Q: A phenylalanine on a strand, near two methionines, marks the site on this target, a RelE/ParE family toxin from a Bacillales type II toxin-antitoxin system.

The target sequence is: MYDIKFASKRVEKEMKSFSKDEIKMIEEAMNILSKNPRPANLDFGSVNRCTDVKRIKAKRLRVFYMIDDKNAVVQIGKIENRDSHCYGKDPRTWFQSRVC

The starting nanobody, numbered sequentially rather than by an antibody scheme, is: EVQLLESGGGLVQPGGSLRLSCAASGRLFFVYAIGWFRQAPGKGREFVATISDEGDRTYYGDSVKGRFTISRDNSKNTAYLQMNSLRAEDTAVYYCAADLLRPDLKDPGPPFEYWGQGTQVTVSS

What evidence is there for how its mutants bind?

A: Every structure and outcome here is a prediction, with no measured affinity behind it.

Q: Does binding go up, down or stay flat with the binder replacements L28→N and F30→Y?

A: Far down, by prediction. In CDR1, L28 rests against target F6, M15, E27 and M30, while binder F30 meets target F6, E12 and M15. The mutant cannot be placed reliably. Polar asparagine may suit this greasy patch poorly, but the two effects are not separated.

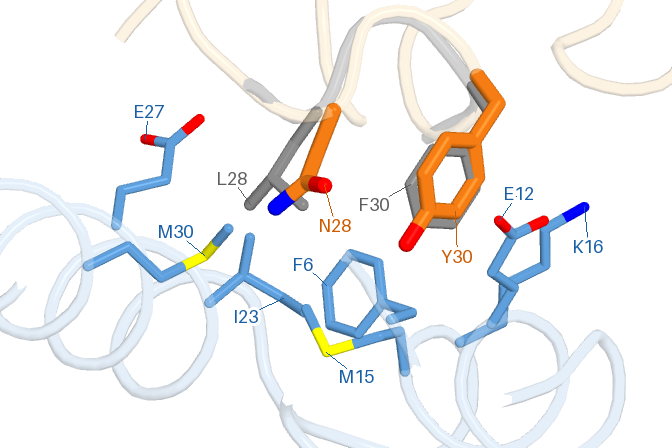
L28→N and F30→Y are overlaid on the earlier pose, with old side chains gray, new ones orange, and target residues including F6, M15 and M30 blue. Throughout, dashed lines are the polar contacts of just the one model drawn; a bond that most other predictions lack is treated as absent in the text.

Q: How do L28→F and D53→G affect recognition of the target?

A: Predicted recognition suffers badly, and no convincing binding mode emerges. Phenylalanine may crowd the leucine's space, while glycine removes the CDR2 carboxylate that pairs with target K16.

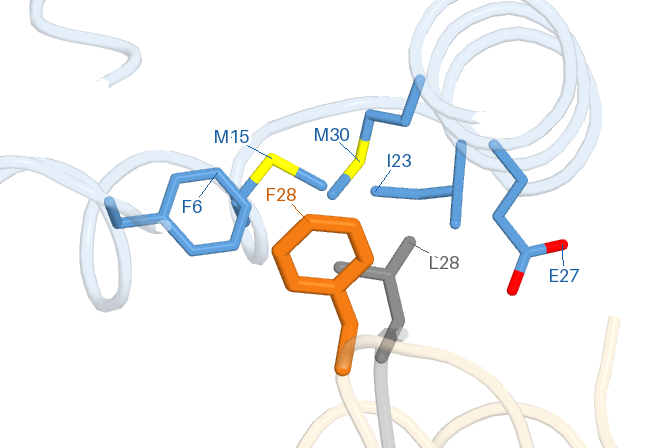
L28→F is overlaid on the earlier pose beside target F6, M15 and M30.

Q: Is the L28→Y mutant a worse binder than the best design so far?

A: Yes, it is predicted to bind far worse. This replacement alone leaves the binder's placement uncertain, suggesting that the patch around target F6, M15 and M30 accommodates leucine better than a large ring with a hydroxyl.

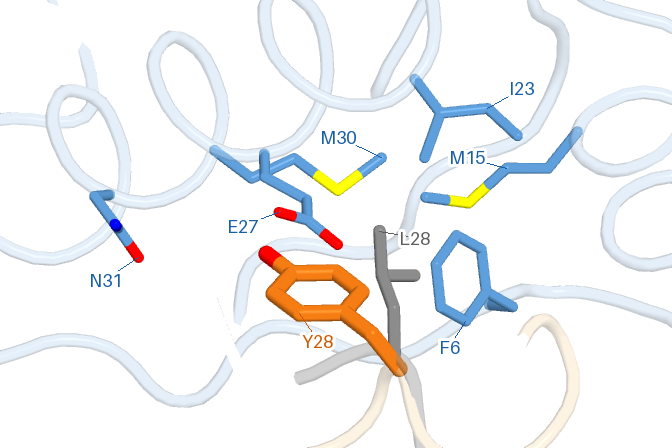
L28→Y is shown with target F6, M15, E27 and M30.

Q: What does P103→K do to target engagement?

A: Stronger engagement is predicted, and the replacement is carried forward. Neither proline nor lysine at this CDR3 position touches the target consistently, so the contacts do not explain the gain.

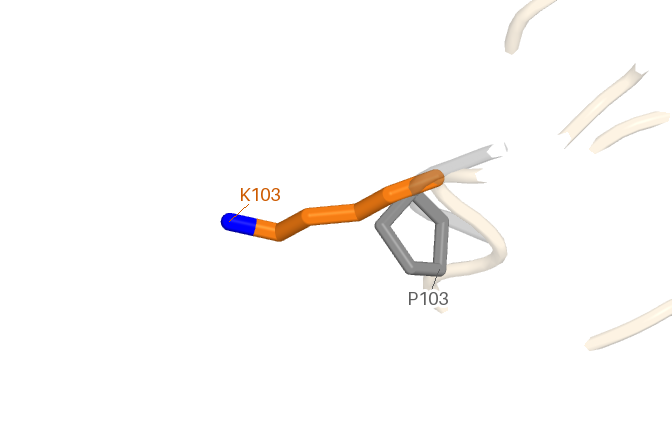
P103→K is shown with no target residue close enough to draw.

Q: Is L101→F favourable for binding?

A: No, it is modelled as unfavourable. In CDR3, leucine lies against target K16 and K20, whereas phenylalanine meets target K16, F18 and I23. Binder D99 gains a salt bridge to target K20, but binder L100 loses target K24. The ring may shift the loop's fit.

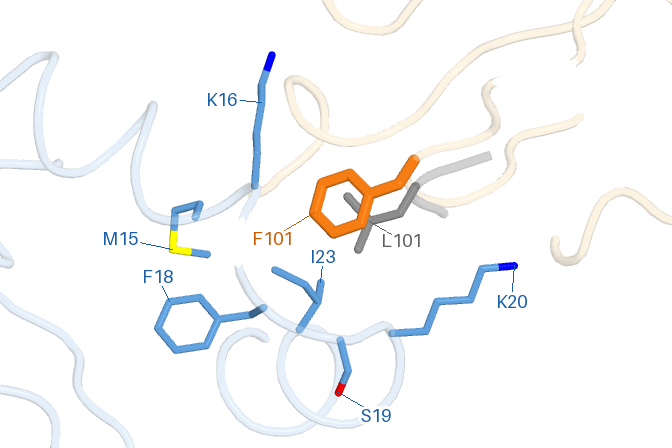
L101→F is shown with target K16, F18, K20 and I23.

Q: Up, down or flat for L101→W with Y114→F?

A: Predicted binding goes down. Tryptophan only grazes target K16 and K20, and binder position 114 loses its faint contact with target K24. Again, binder D99 gains its salt bridge while L100 loses target K24. A bulky ring may fit poorly at 101, though Y114→F could contribute.

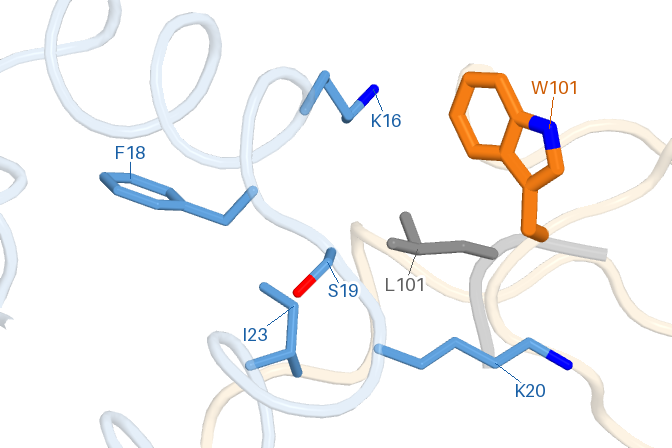
L101→W is shown with target K16, K20 and I23.

Q: What happens to recognition with R27→K and F30→Y?

A: Predicted recognition improves, and both join K103 in the best design so far. Binder K27 trades arginine's hydrogen bonds to target N31 and S34 for a salt bridge to target D3, still touching target I4 and M30. Binder Y30 keeps phenylalanine's contacts, reaches target K16 and hydrogen-bonds to the target's E12 backbone. Binder V31 and Y32 also gain packing against target K16 and E27, respectively. Either new polar interaction could help, so neither replacement takes sole credit.

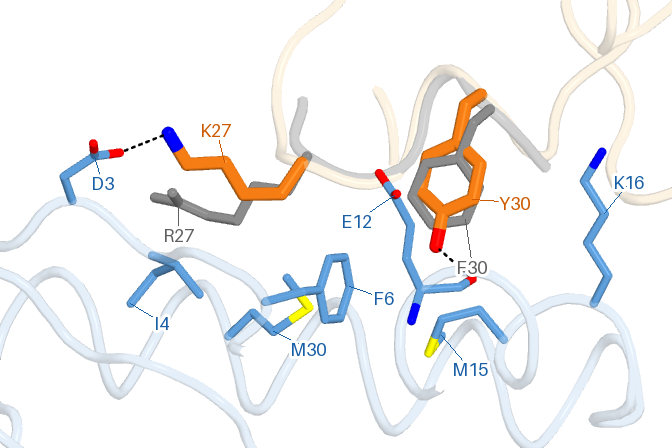
R27→K and F30→Y are shown with target D3, I4, E12 and K16.

Q: Does E113→Y make a worse binder than the best design so far?

A: Yes, far worse in the predictions. The CDR3 glutamate forms a salt bridge with target K24, and with tyrosine there is no dependable pose. Losing the negative charge beside that lysine is a plausible cause.

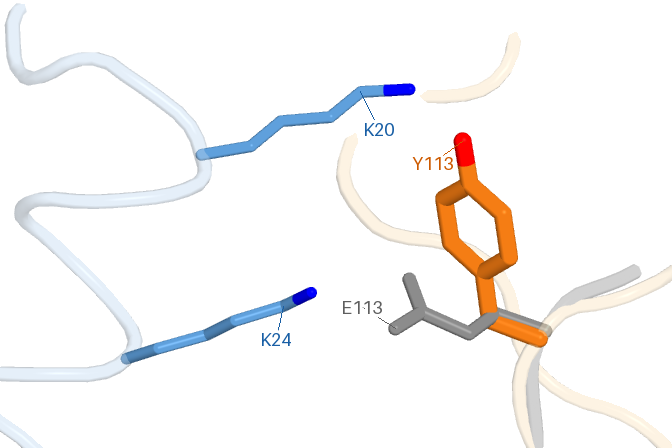
E113→Y is overlaid on the earlier pose beside target K20 and K24.

Q: What follows for engagement from L28→N and L100→K?

A: Much weaker engagement is expected, with no clear binding arrangement. Binder L100 ordinarily lies against target K20, I23 and K24, where another lysine might be repelled. Asparagine at 28 also gives up leucine's hydrophobic surface, so either could be responsible.

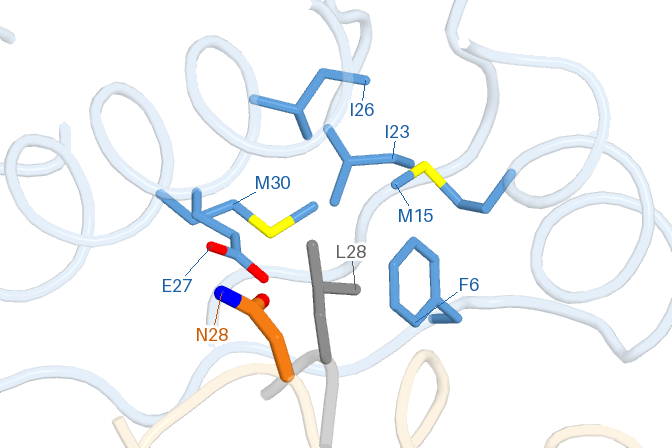
L28→N is shown with target F6, M15, I23 and M30.

Q: Are L28→A and D53→Y favourable together?

A: No, they are predicted to be strongly unfavourable, and the complex is uncertain. Alanine probably underfills the space by target F6, M15 and M30, while tyrosine cannot reproduce aspartate's salt bridge to target K16.

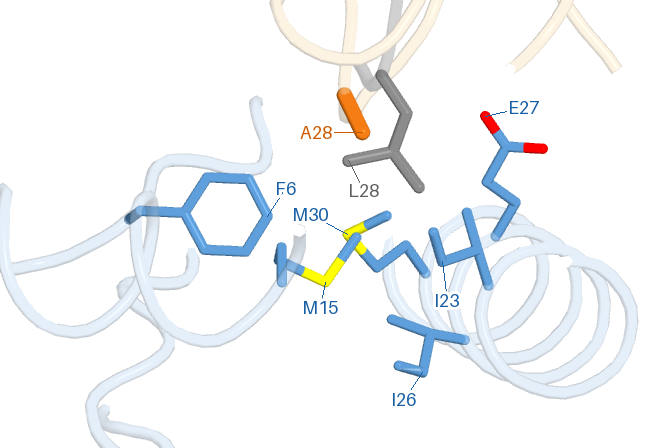
L28→A is shown with target F6, M15, I26 and M30.

Q: Which way does binding move with L28→F and Y114→D?

A: Sharply down, as computed. Phenylalanine retains leucine's partners and adds target I23, but binder Y32 loses its packing against target E27, and binder L101 loses target K16. Binder position 114 no longer brushes target K24. The ring may displace its neighbours, although the aspartate's share is unknown.

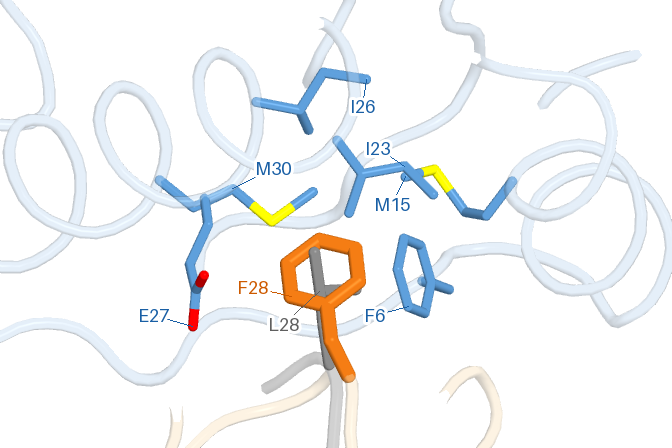
L28→F is shown with target F6, M15, I23 and E27.

Q: How does recognition respond to L28→K and Y30→W?

A: It is predicted to suffer greatly, leaving no trustworthy placement. Lysine would bring charge into the hydrophobic patch, and tryptophan may disrupt tyrosine's hydrogen bond to the target's E12 backbone.

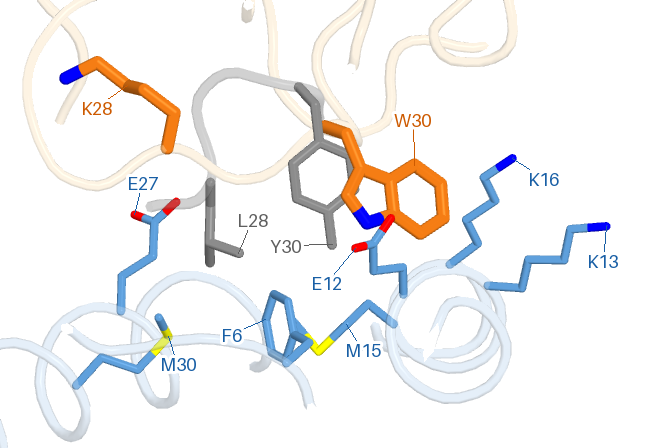
L28→K and Y30→W are shown with target F6, E12, M15 and M30.

Q: Is the binder worse after V31→T?

A: Yes, predicted binding is worse. Valine sits against target K16, whereas threonine only skims target K16 and I23. Binder Y32 also loses its packing against target E27. Valine and threonine have similar shapes, so the added polarity is a likely cause.

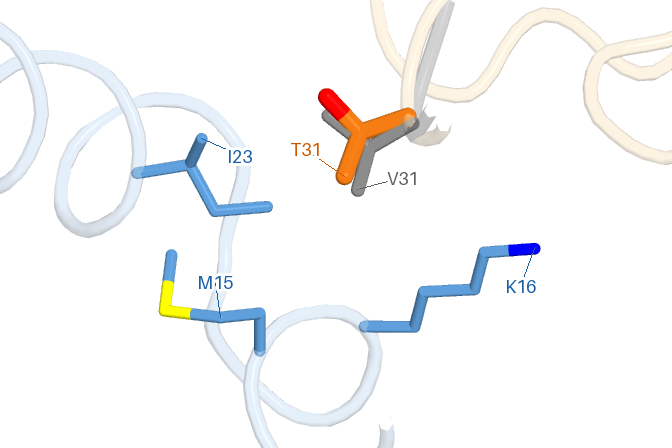
V31→T is shown with target M15, K16 and I23.

Q: What is expected for engagement with L100→P and L101→M?

A: Stronger engagement is predicted, and both are kept. Proline holds target K20 and I23 but releases K24, while methionine retains target K16, K20 and I23. In CDR1, L28 and V31 gain target I23, and binder K27 swaps packing against target I4 for a hydrogen bond to its backbone. Binder Y30 and V31 lose target F6 and K16, respectively. Proline may stiffen the loop while flexible methionine adapts to the surface, but neither effect is isolated.

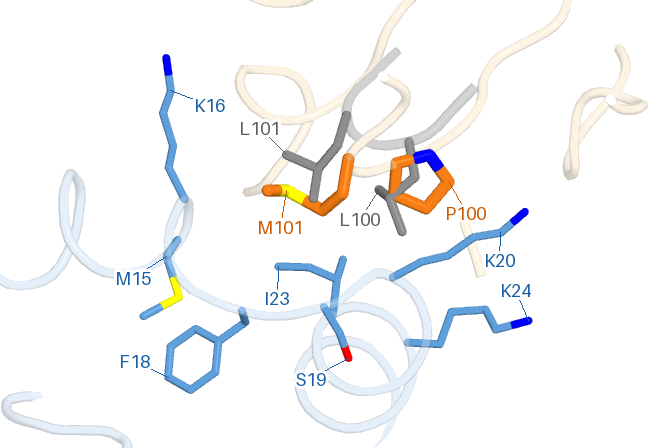
L100→P and L101→M are shown with target K16, K20, I23 and K24.

Q: Is D99→Y with E113→Q a favourable change?

A: No, the prediction is strongly unfavourable. Binder D99 pairs with target K20, and binder E113 with target K20 and K24. Neither neutral replacement keeps a lasting contact, and the binder sits differently, suggesting that those salt bridges help orient it.

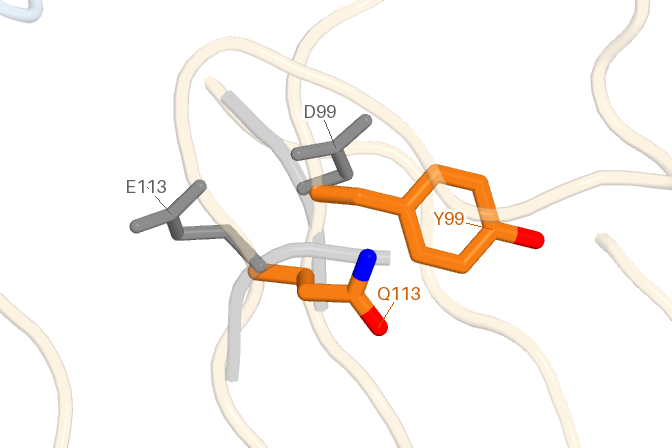
D99→Y and E113→Q are shown with the old binder overlaid on the new pose and no target residue close enough to draw.

Q: Up, down or flat with Y32→W?

A: Far down, by prediction. Tryptophan keeps a hydrogen bond to target E27 but loses tyrosine's packing against it, while binder V31 regains target K16. The larger ring may fit awkwardly, though these small contact changes hardly explain so large a drop.

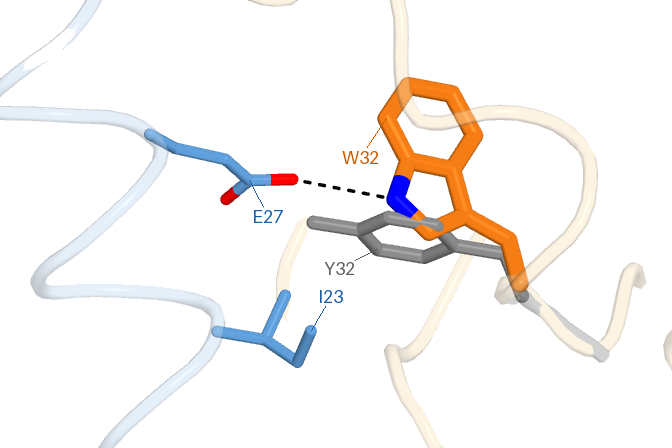
Y32→W is shown with target I23 and E27.

Q: Which design comes out best overall?

A: The one carrying R27→K, F30→Y, L100→P, L101→M and P103→K. It fares far better than the start in the predictions, and its interface is modelled with confidence.

Its sequence is: EVQLLESGGGLVQPGGSLRLSCAASGKLFYVYAIGWFRQAPGKGREFVATISDEGDRTYYGDSVKGRFTISRDNSKNTAYLQMNSLRAEDTAVYYCAADPMRKDLKDPGPPFEYWGQGTQVTVSS

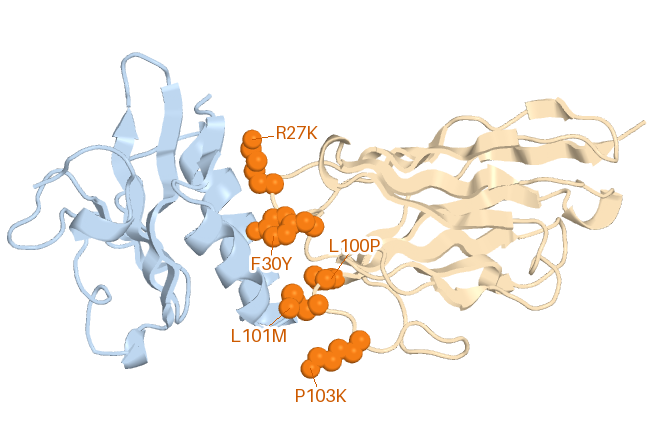
The whole final complex shows the target in pale blue and the binder in pale orange, with side chains that differ from the start as orange spheres.

Q: What does this target want from a binder?

A: The predictions favour a closely fitted hydrophobic centre bordered by complementary charges. Leucine at binder position 28 suits target F6, M15, I23 and M30. Every mutant replacing it fares far worse, although only tyrosine appears alone. Nonpolar binder residues V31, P100 and M101 cover target I23, with the latter two also lying along target K20.

Around that centre, they favour acids facing lysines: binder E54 at target K16, binder D99 at target K20, and binder E113 at target K20 and K24. Binder K27 and Y30, favoured as a pair, reach target D3 and the E12 backbone, while binder Y32 both packs against and hydrogen-bonds to target E27. Binder K103 helps without an evident contact.

The predictions argue against bulky rings at binder positions 28 and 101, tryptophan at 32, a polar threonine at 31, and neutralising the CDR3 acids that face the target's lysines.